The target is the bacterial EndoU nuclease domain-containing protein from Mobiluncus mulieris.

Target sequence: MGGMDEPSRYWWLTGFPSWNPDGSLPMPVLTEEILRAICFGRTDPVTKRVSGGHVWGAIPNGRGKKKHSEFPADWTPETVRDAFYHLIQDRPVIKKNRLEFTGVYLGVEITIECFFVASATETEQVHMFPVRGRGVRLWRNGKEVKVSQKRRK

Starting minibinder sequence: MYTYEDGKELVEEYLRKGGRFSDLGDPDLDESDPEAVEEFANAAAIFANARDDIGDAIAAFLSLNDRFKNLVYKVFPDEVDDAFDY

Predicted complex (target, then binder):
């Protein structure tokens, strides 16, 4: 009986667009495991690459990554969850293999990508990361990058 | 567009540079096995066709059979890194 419900925990992630009967896309759901991966990281069991981990300090100095971004230091997993559900209220860009949501929450520009890949694990289906904004910290090859102070329009 | 033959060339280059399938975490992969070489060549071609768009690269990589992810990563290290370094 429980086996019949396991595919449903990934219903919007379990294949190429599982379009609702009315032709709409299913709404993304942020499970606790996905939130934990976004905040504190996920390790690919095959390649051993770490991705996610965007809460301040979760991946020290962006270790092992060519680039890494962090939410502001005062953001908690609950802040990240609130940002997720705020941003998915907007219409996504629908791409061949993903939904892409972009927007600003509490002064932070954020990108969310929800993939339509049946073979991916739950935590690999949703990527969410800060791009820039107030309090965002950026790492490149283990060094903190300052936001460019270019004179601008 | 990358074909199977392009994928095969990528596999051959990996081997020529001293790479070994045993380095990739799947003990059943053997570069003397023509079926394993064919499967890797196809996996490499699939990723190569997707690599110019970060989201397409992520989707292609996530859709790979796990046994070929390390092979693809060894062939396209910068492209896989760029895809997952968000």
């Amino acid at each position: 009986m429980g086996g019949m419900d396991e595919p449903s925990r990934y219903w919007w992630l379990t294949g190429f667009p599982s379009w609702n009967p009315d032709g709409s896309l299913p709404m993304p759901v942020l499970t606790e495991e996905i939130l934990r991966a976004i905040c504190f990281g996920r390790t690919d069991p095959v390649t051993k690459r770490v991705s996610g981990g965007h809460v301040w300090g979760a991946i020290p100095n962006g270790r092992g990554k060519k680039k890494h971004s962090e939410f502001p230091a005062d953001w908690t997993p609950e802040t990240v969850r609130d940002a997720f559900y705020h941003l998915i209220q907007d219409r996504p860009v629908i791409k061949k293999n993903r939904l892409e949501f972009t927007g600003v929450y509490l002064g932070v520009e954020i990108t969310i990508e929800c993939f339509f890949v049946a073979s991916a694990t739950e935590t690999e289906q949703v990527h969410m990361f800060p791009v820039r904004g107030r309090g965002v910290r950026l790492w490149r090859n283990g060094k903190e990058v300052k936001v460019s102070q270019k004179r601008r329009k | 567009m990358y074909t199977y033959e392009d994928g095969k060339e990528l596999v051959e280059e990996y081997l020529r540079k001293g790479g070994r399938f045993s380095d990739l975490g799947d003990p059943d992969l053997d570069e003397s096995d023509p079926e394993a070489v064919e499967e890797f060549a196809n996996a490499a071609a699939i990723f190569a066709n997707a690599r110019d768009d970060i989201g397409d690269a992520i989707a292609a990589f996530l859709s790979l059979n796990d046994r070929f992810k390390n092979l693809v990563y060894k062939v396209f290290p910068d492209e896989v890194d760029d895809a997952f370094d968000y």

All structures and binding outcomes here are computed predictions, not assay measurements.

## Trial 1: Lys69His

Lys69His, made on the starting design as the first template, is predicted to be very harmful. In helix 4, binder Lys69 only grazes target Asp44, Val46 and Thr47, yet the histidine variant cannot be placed reliably. A long, positive side chain may suit the area around Asp44, though such light contacts hardly explain so large an effect.

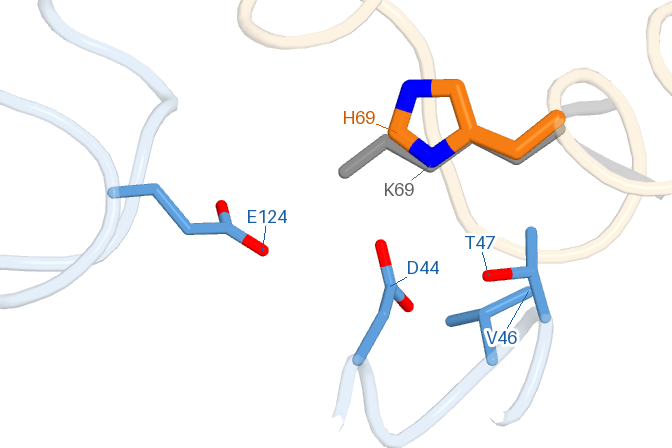
Lys69His laid onto the template's pose, with the old side chain gray, the new one orange, and target Asp44, Val46, Thr47 and Glu124 blue. In every panel, a dashed line is a polar contact in that particular model; the text goes by what most predictions agree on, which may be fewer bonds.

## Trial 2: Ile58Lys

Ile58Lys is computed to be strongly favorable. In helix 3, binder Ile58 rests against target Phe115 and His127. Lysine keeps that packing, adds a salt bridge to target Glu113 and hydrogen-bonds to His127. Its carbon stem probably stands in for isoleucine while its charged tip finds polar partners. Nearby packing and some backbone hydrogen bonds also shift. This variant becomes the template.

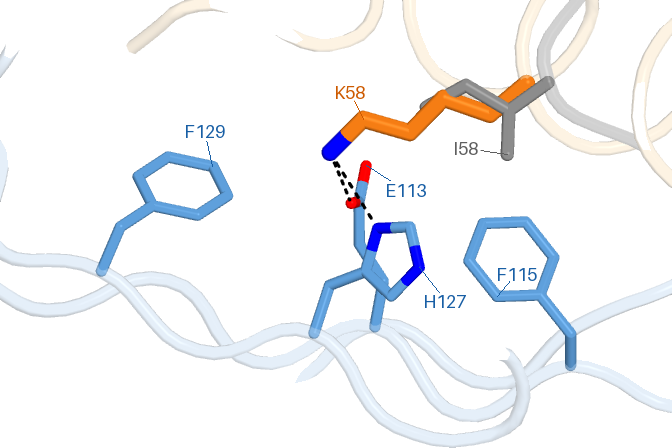
Ile58Lys with target Glu113, Phe115, His127 and Phe129.

## Trial 3: Phe84Glu

With Phe84Glu, the design is far less likely to bind, by the model. Binder Phe84, in helix 5, lies against target His127, and the variant has no dependable pose. A flexible, charged side chain is probably a poor substitute for the ring's flat, nonpolar surface. Phe84 stays.

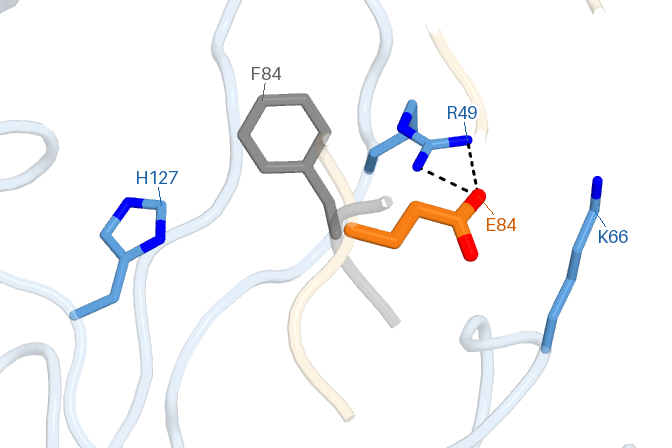
Phe84Glu with target Arg49, Lys66 and His127.

## Trial 4: Leu62Phe

Leu62Phe is predicted to be harmless, with no real gain. Binder Leu62, in helix 3, contacts target Phe115 and Glu124, and its backbone hydrogen-bonds to Ser119. Phenylalanine keeps these and reaches target Ala120 and His127. Two losses may offset this: binder Asp85's salt bridge to target Lys65, and binder Tyr86's backbone hydrogen bond to target Ser69. The template keeps leucine.

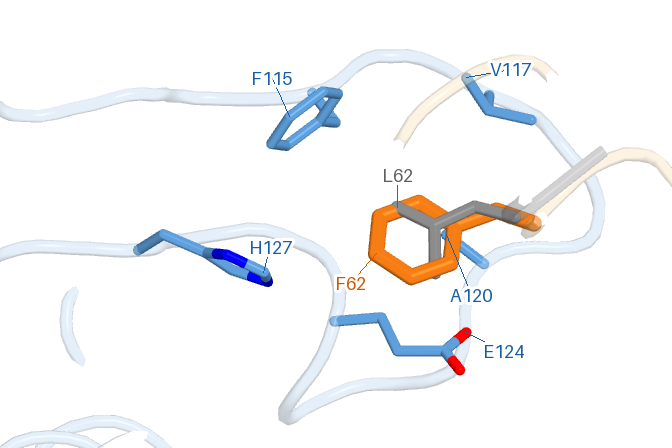
Leu62Phe with target Phe115, Val117, Ala120, Glu124 and His127.

## Trial 5: Leu62Arg

Leu62Arg is computed to be highly unfavorable. Where binder Leu62 sits against target Phe115 and Glu124, arginine yields no trustworthy complex. Although Glu124 offers an opposite charge, this spot seems to prefer nonpolar packing. The edit is dropped.

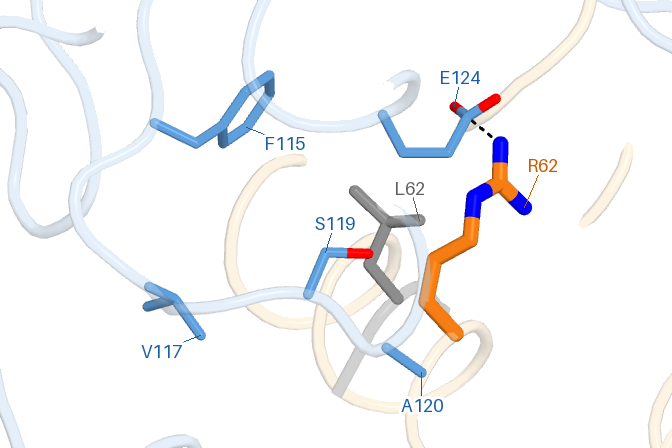
Leu62Arg with target Phe115, Val117, Ser119, Ala120 and Glu124.

## Trial 6: Asn70Trp/Asp78Tyr

By the model, Asn70Trp/Asp78Tyr is less likely to bind. In helix 4, binder Asn70 touches target Val46 and Thr47 and hydrogen-bonds to the Val46 backbone, whereas tryptophan retains only the Thr47 contact. In helix 5, Asp78Tyr trades a salt bridge with target Lys66 for packing, and binder Asp82 loses its bridge to that lysine too. These losses may outweigh a new bridge from binder Lys69 to target Asp44, but neither edit can be blamed alone. Neither is kept.

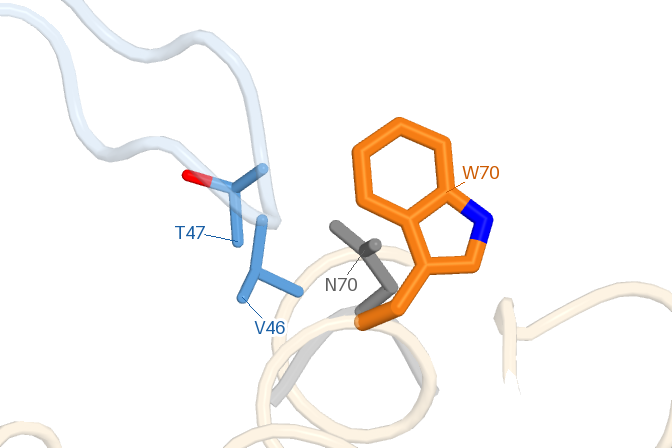
Asn70Trp with target Val46 and Thr47.

## Trial 7: Lys58Glu/Arg67Asp

The pair Lys58Glu/Arg67Asp is predicted to be severely harmful. Binder Lys58 pairs with target Glu113, while binder Arg67, in helix 4, has no lasting target contact. With both charges reversed, no convincing pose emerges. Repulsion between the new Glu58 and Glu113 is plausible, though Arg67Asp may contribute. The template stands.

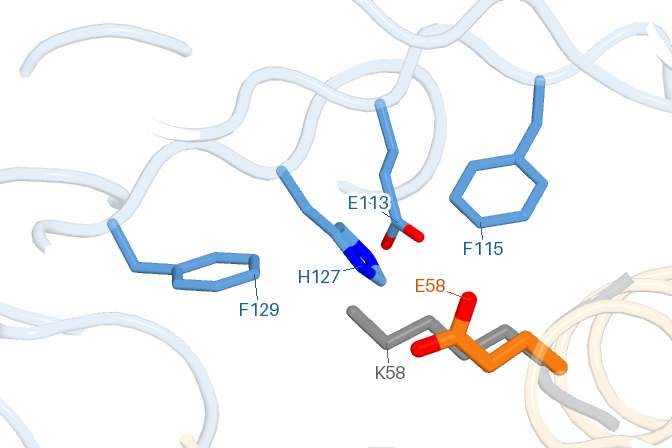
Lys58Glu with target Glu113, Phe115, His127 and Phe129.

## Trial 8: Val80Leu

Val80Leu is computed to be unfavorable. Binder Val80, in helix 5, just brushes target Arg49, and leucine makes no consistent contact. Elsewhere, binder Phe61 and Asn70 lose their packing against target Thr47 and Val46, respectively, so the larger side chain may act indirectly by nudging the binder's helices. Valine is retained.

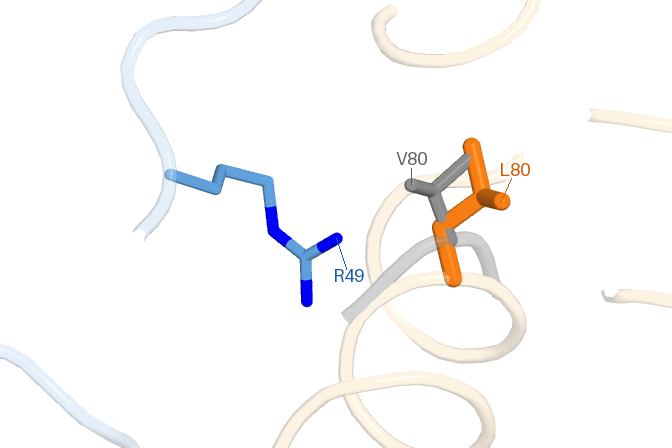
Val80Leu with target Arg49.

## Trial 9: Asp85Tyr

Asp85Tyr leaves the design much less likely to bind, by the model. In the binder's tail, Asp85 forms salt bridges with target Arg49 and Lys65, hydrogen-bonds to the Lys66 backbone and lies against Lys65 and Lys67. Tyrosine keeps only the Lys67 contact, suggesting that this basic patch wants a negative charge. The template is unchanged.

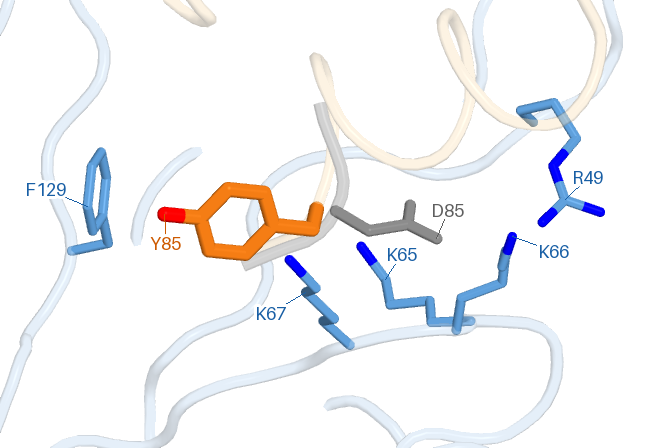
Asp85Tyr with target Arg49, Lys65, Lys66, Lys67 and Phe129.

## Trial 10: Phe84Asp

Phe84Asp is predicted to be very harmful. Without the binder ring that meets target His127, the complex again has no reliable arrangement. Both acids fare poorly here, which points to lost packing or unwelcome charge more than side-chain length. Phe84 remains.

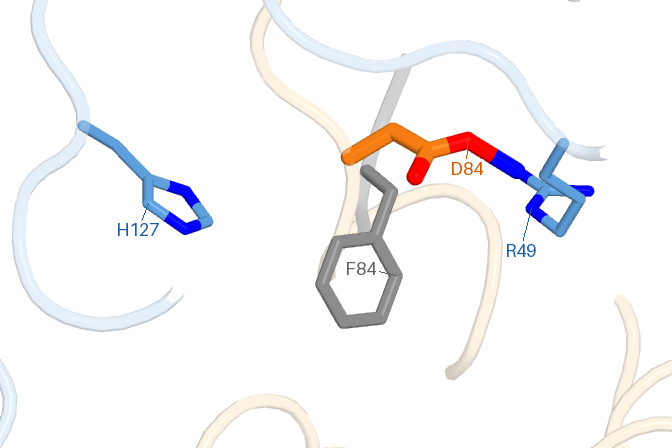
Phe84Asp with target Arg49 and His127.

## Trial 11: Gly55Asp

Gly55Asp is computed to be strongly unfavorable. Binder Gly55, in helix 3, makes only glancing contact with target Arg98, Glu113 and Phe115, and the variant's placement is uncertain. Glycine may allow a close approach that aspartate would crowd, while also bringing a like charge near Glu113. Glycine stays.

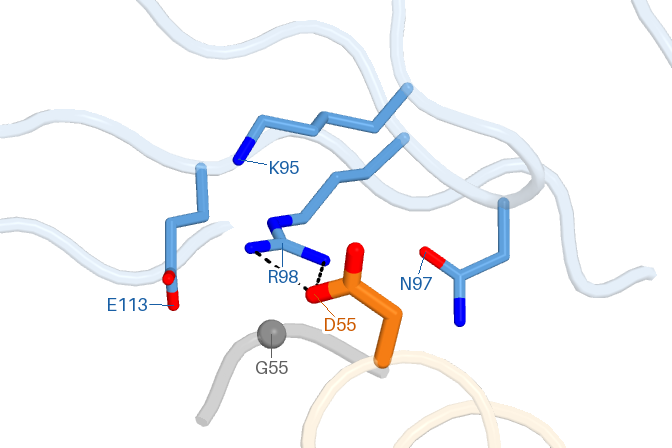
Gly55Asp with target Lys95, Asn97, Arg98 and Glu113.

## Trial 12: Phe61Ser/Leu62Phe

Together, Phe61Ser/Leu62Phe are predicted to be harmful. In helix 3, binder Phe61 leans on target Thr47, a contact serine loses, while the new Phe62 spreads onto target Val117, Ala120 and His127. Among other shifts, binder Phe84 leaves His127. Since Leu62Phe alone is neutral, removing the ring at 61 is the likelier cause. Neither edit is carried forward.

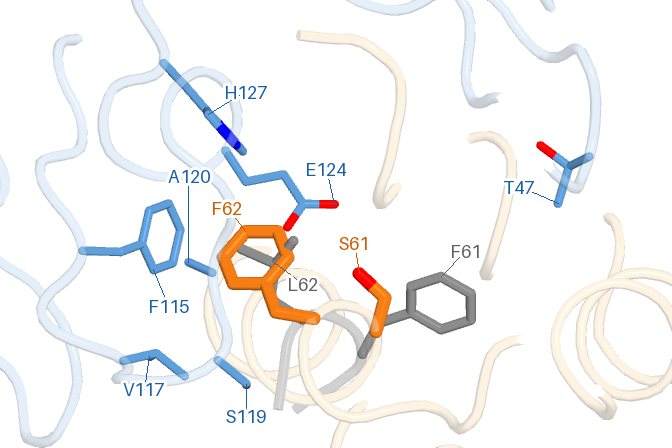
Phe61Ser/Leu62Phe with target Thr47, Phe115, Val117, Ser119, Ala120, Glu124 and His127.

## Trial 13: Leu62Glu/Arg67Asp

A design carrying Leu62Glu/Arg67Asp is far less likely to bind, by the model. Binder Glu62 gives up leucine's contacts with target Phe115 and Glu124 and merely skims Ser119, Ala120 and Thr121. Binder position 67 still has no regular partner. Binder Asp53 and Asp56 lose their salt bridges to target Arg98, although other bridges form. Charge at 62 again looks unsuitable, but the two edits' effects cannot be separated. Both are dropped.

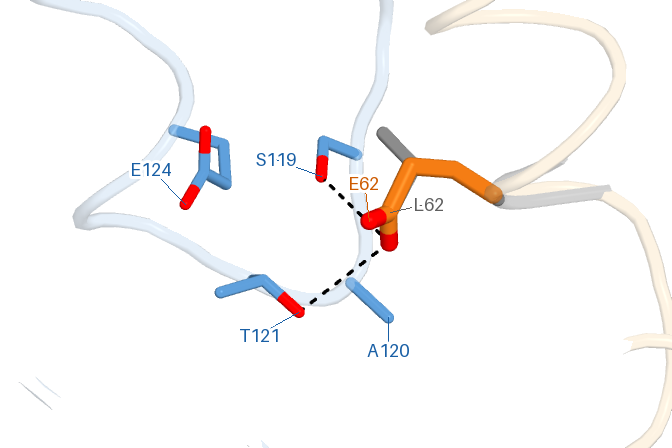
Leu62Glu, with the old binder laid onto the new pose, beside target Ser119, Ala120, Thr121 and Glu124.

## Trial 14: Phe61Tyr/Asn70Ala

Phe61Tyr/Asn70Ala is predicted to be helpful. The binder's ring at 61 moves from target Thr47 to Asp44, where it both packs and hydrogen-bonds. Binder Ala70 loses asparagine's hydrogen bond and packing, only grazing target Val46, and binder Tyr73 loses its hydrogen bond to target Arg49. Pairing a hydroxyl with Asp44 may outweigh these losses, though neither edit is tested alone. Both enter the template.

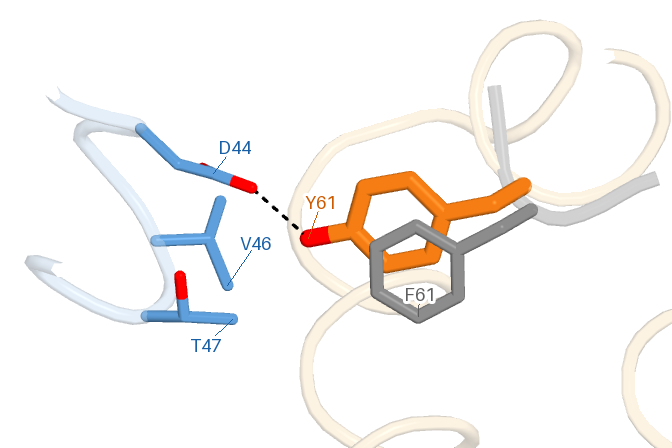
Phe61Tyr with target Asp44, Val46 and Thr47.

## Trial 15: Asp85Tyr

On the new template, Asp85Tyr is computed to be unfavorable. This time binder Tyr85 hydrogen-bonds to target Thr47 and lies along Arg49, Val50, Ser51 and Lys65. These contacts apparently cannot replace aspartate's salt bridges to Arg49 and Lys65 and its hydrogen bond to the target's Lys66 backbone. Asp85 is kept.

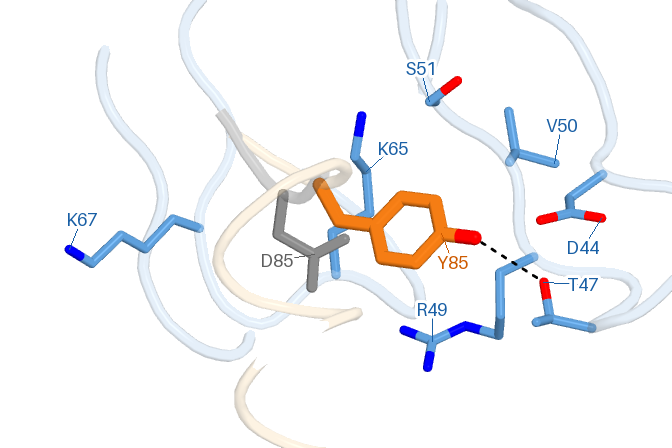
Asp85Tyr with target Asp44, Thr47, Arg49, Val50, Ser51, Lys65 and Lys67.

## Trial 16: Tyr61His

By the model, Tyr61His makes the design much less likely to bind. Binder Tyr61 touches and hydrogen-bonds to target Asp44, while the histidine variant finds no well-defined pose. Histidine can also donate a hydrogen bond, but may lack the reach and nonpolar surface of the larger ring. Tyr61 stays.

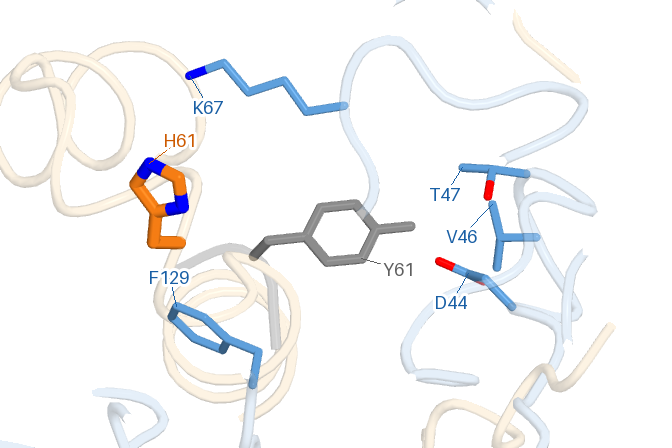
Tyr61His laid onto the template's pose, with target Asp44, Val46, Thr47, Lys67 and Phe129.

## Trial 17: Phe68Gln

Phe68Gln is computed to be favorable. Neither side chain at this helix 4 position of the binder makes sustained contact with the target, so the contacts do not explain the gain. The edit joins the template.

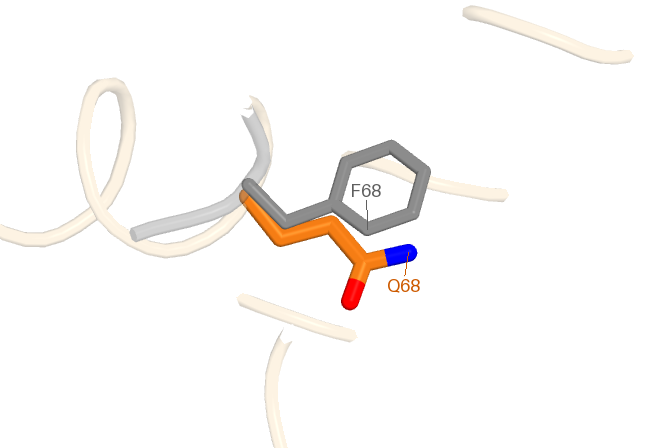
Phe68Gln, with no target residue close enough to draw.

## What the predictions favor

The best design overall carries Ile58Lys/Phe61Tyr/Phe68Gln/Asn70Ala. By the model, it is far more likely to bind than the starting design, and its interface is predicted with confidence.

Final sequence: MYTYEDGKELVEEYLRKGGRFSDLGDPDLDESDPEAVEEFANAAAIFANARDDIGDAKAAYLSLNDRQKALVYKVFPDEVDDAFDY

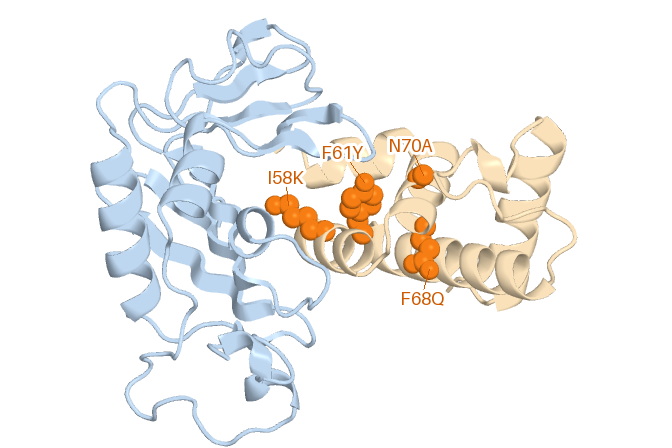
The final complex, with the target pale blue, the binder pale orange and side chains that differ from the start as orange spheres.

On binder helix 3, the predictions favor lysine at 58 to meet target Glu113, Phe115 and His127, a large aromatic ring at 61, and nonpolar leucine or phenylalanine at 62. Tyrosine at 61, which reaches target Asp44, is favored in combination with alanine at 70. Glutamine is preferred to phenylalanine at 68, for reasons that remain unclear.

Toward the binder's tail, they favor phenylalanine at 84 against target His127 and aspartate at 85 between target Arg49 and Lys65. Other modelled salt bridges, not edited directly, link binder Asp53 and Asp56 to target Arg98, binder Asp81 to target Arg49, and binder Asp82 to target Lys66.

The predictions argue against giving the binder acids at 55 or 84, charge at 62, smaller residues at 61, histidine at 69, leucine at 80 or tyrosine at 85. Lys58Glu/Arg67Asp and Asn70Trp/Asp78Tyr are also disfavored, though each is judged only as a pair.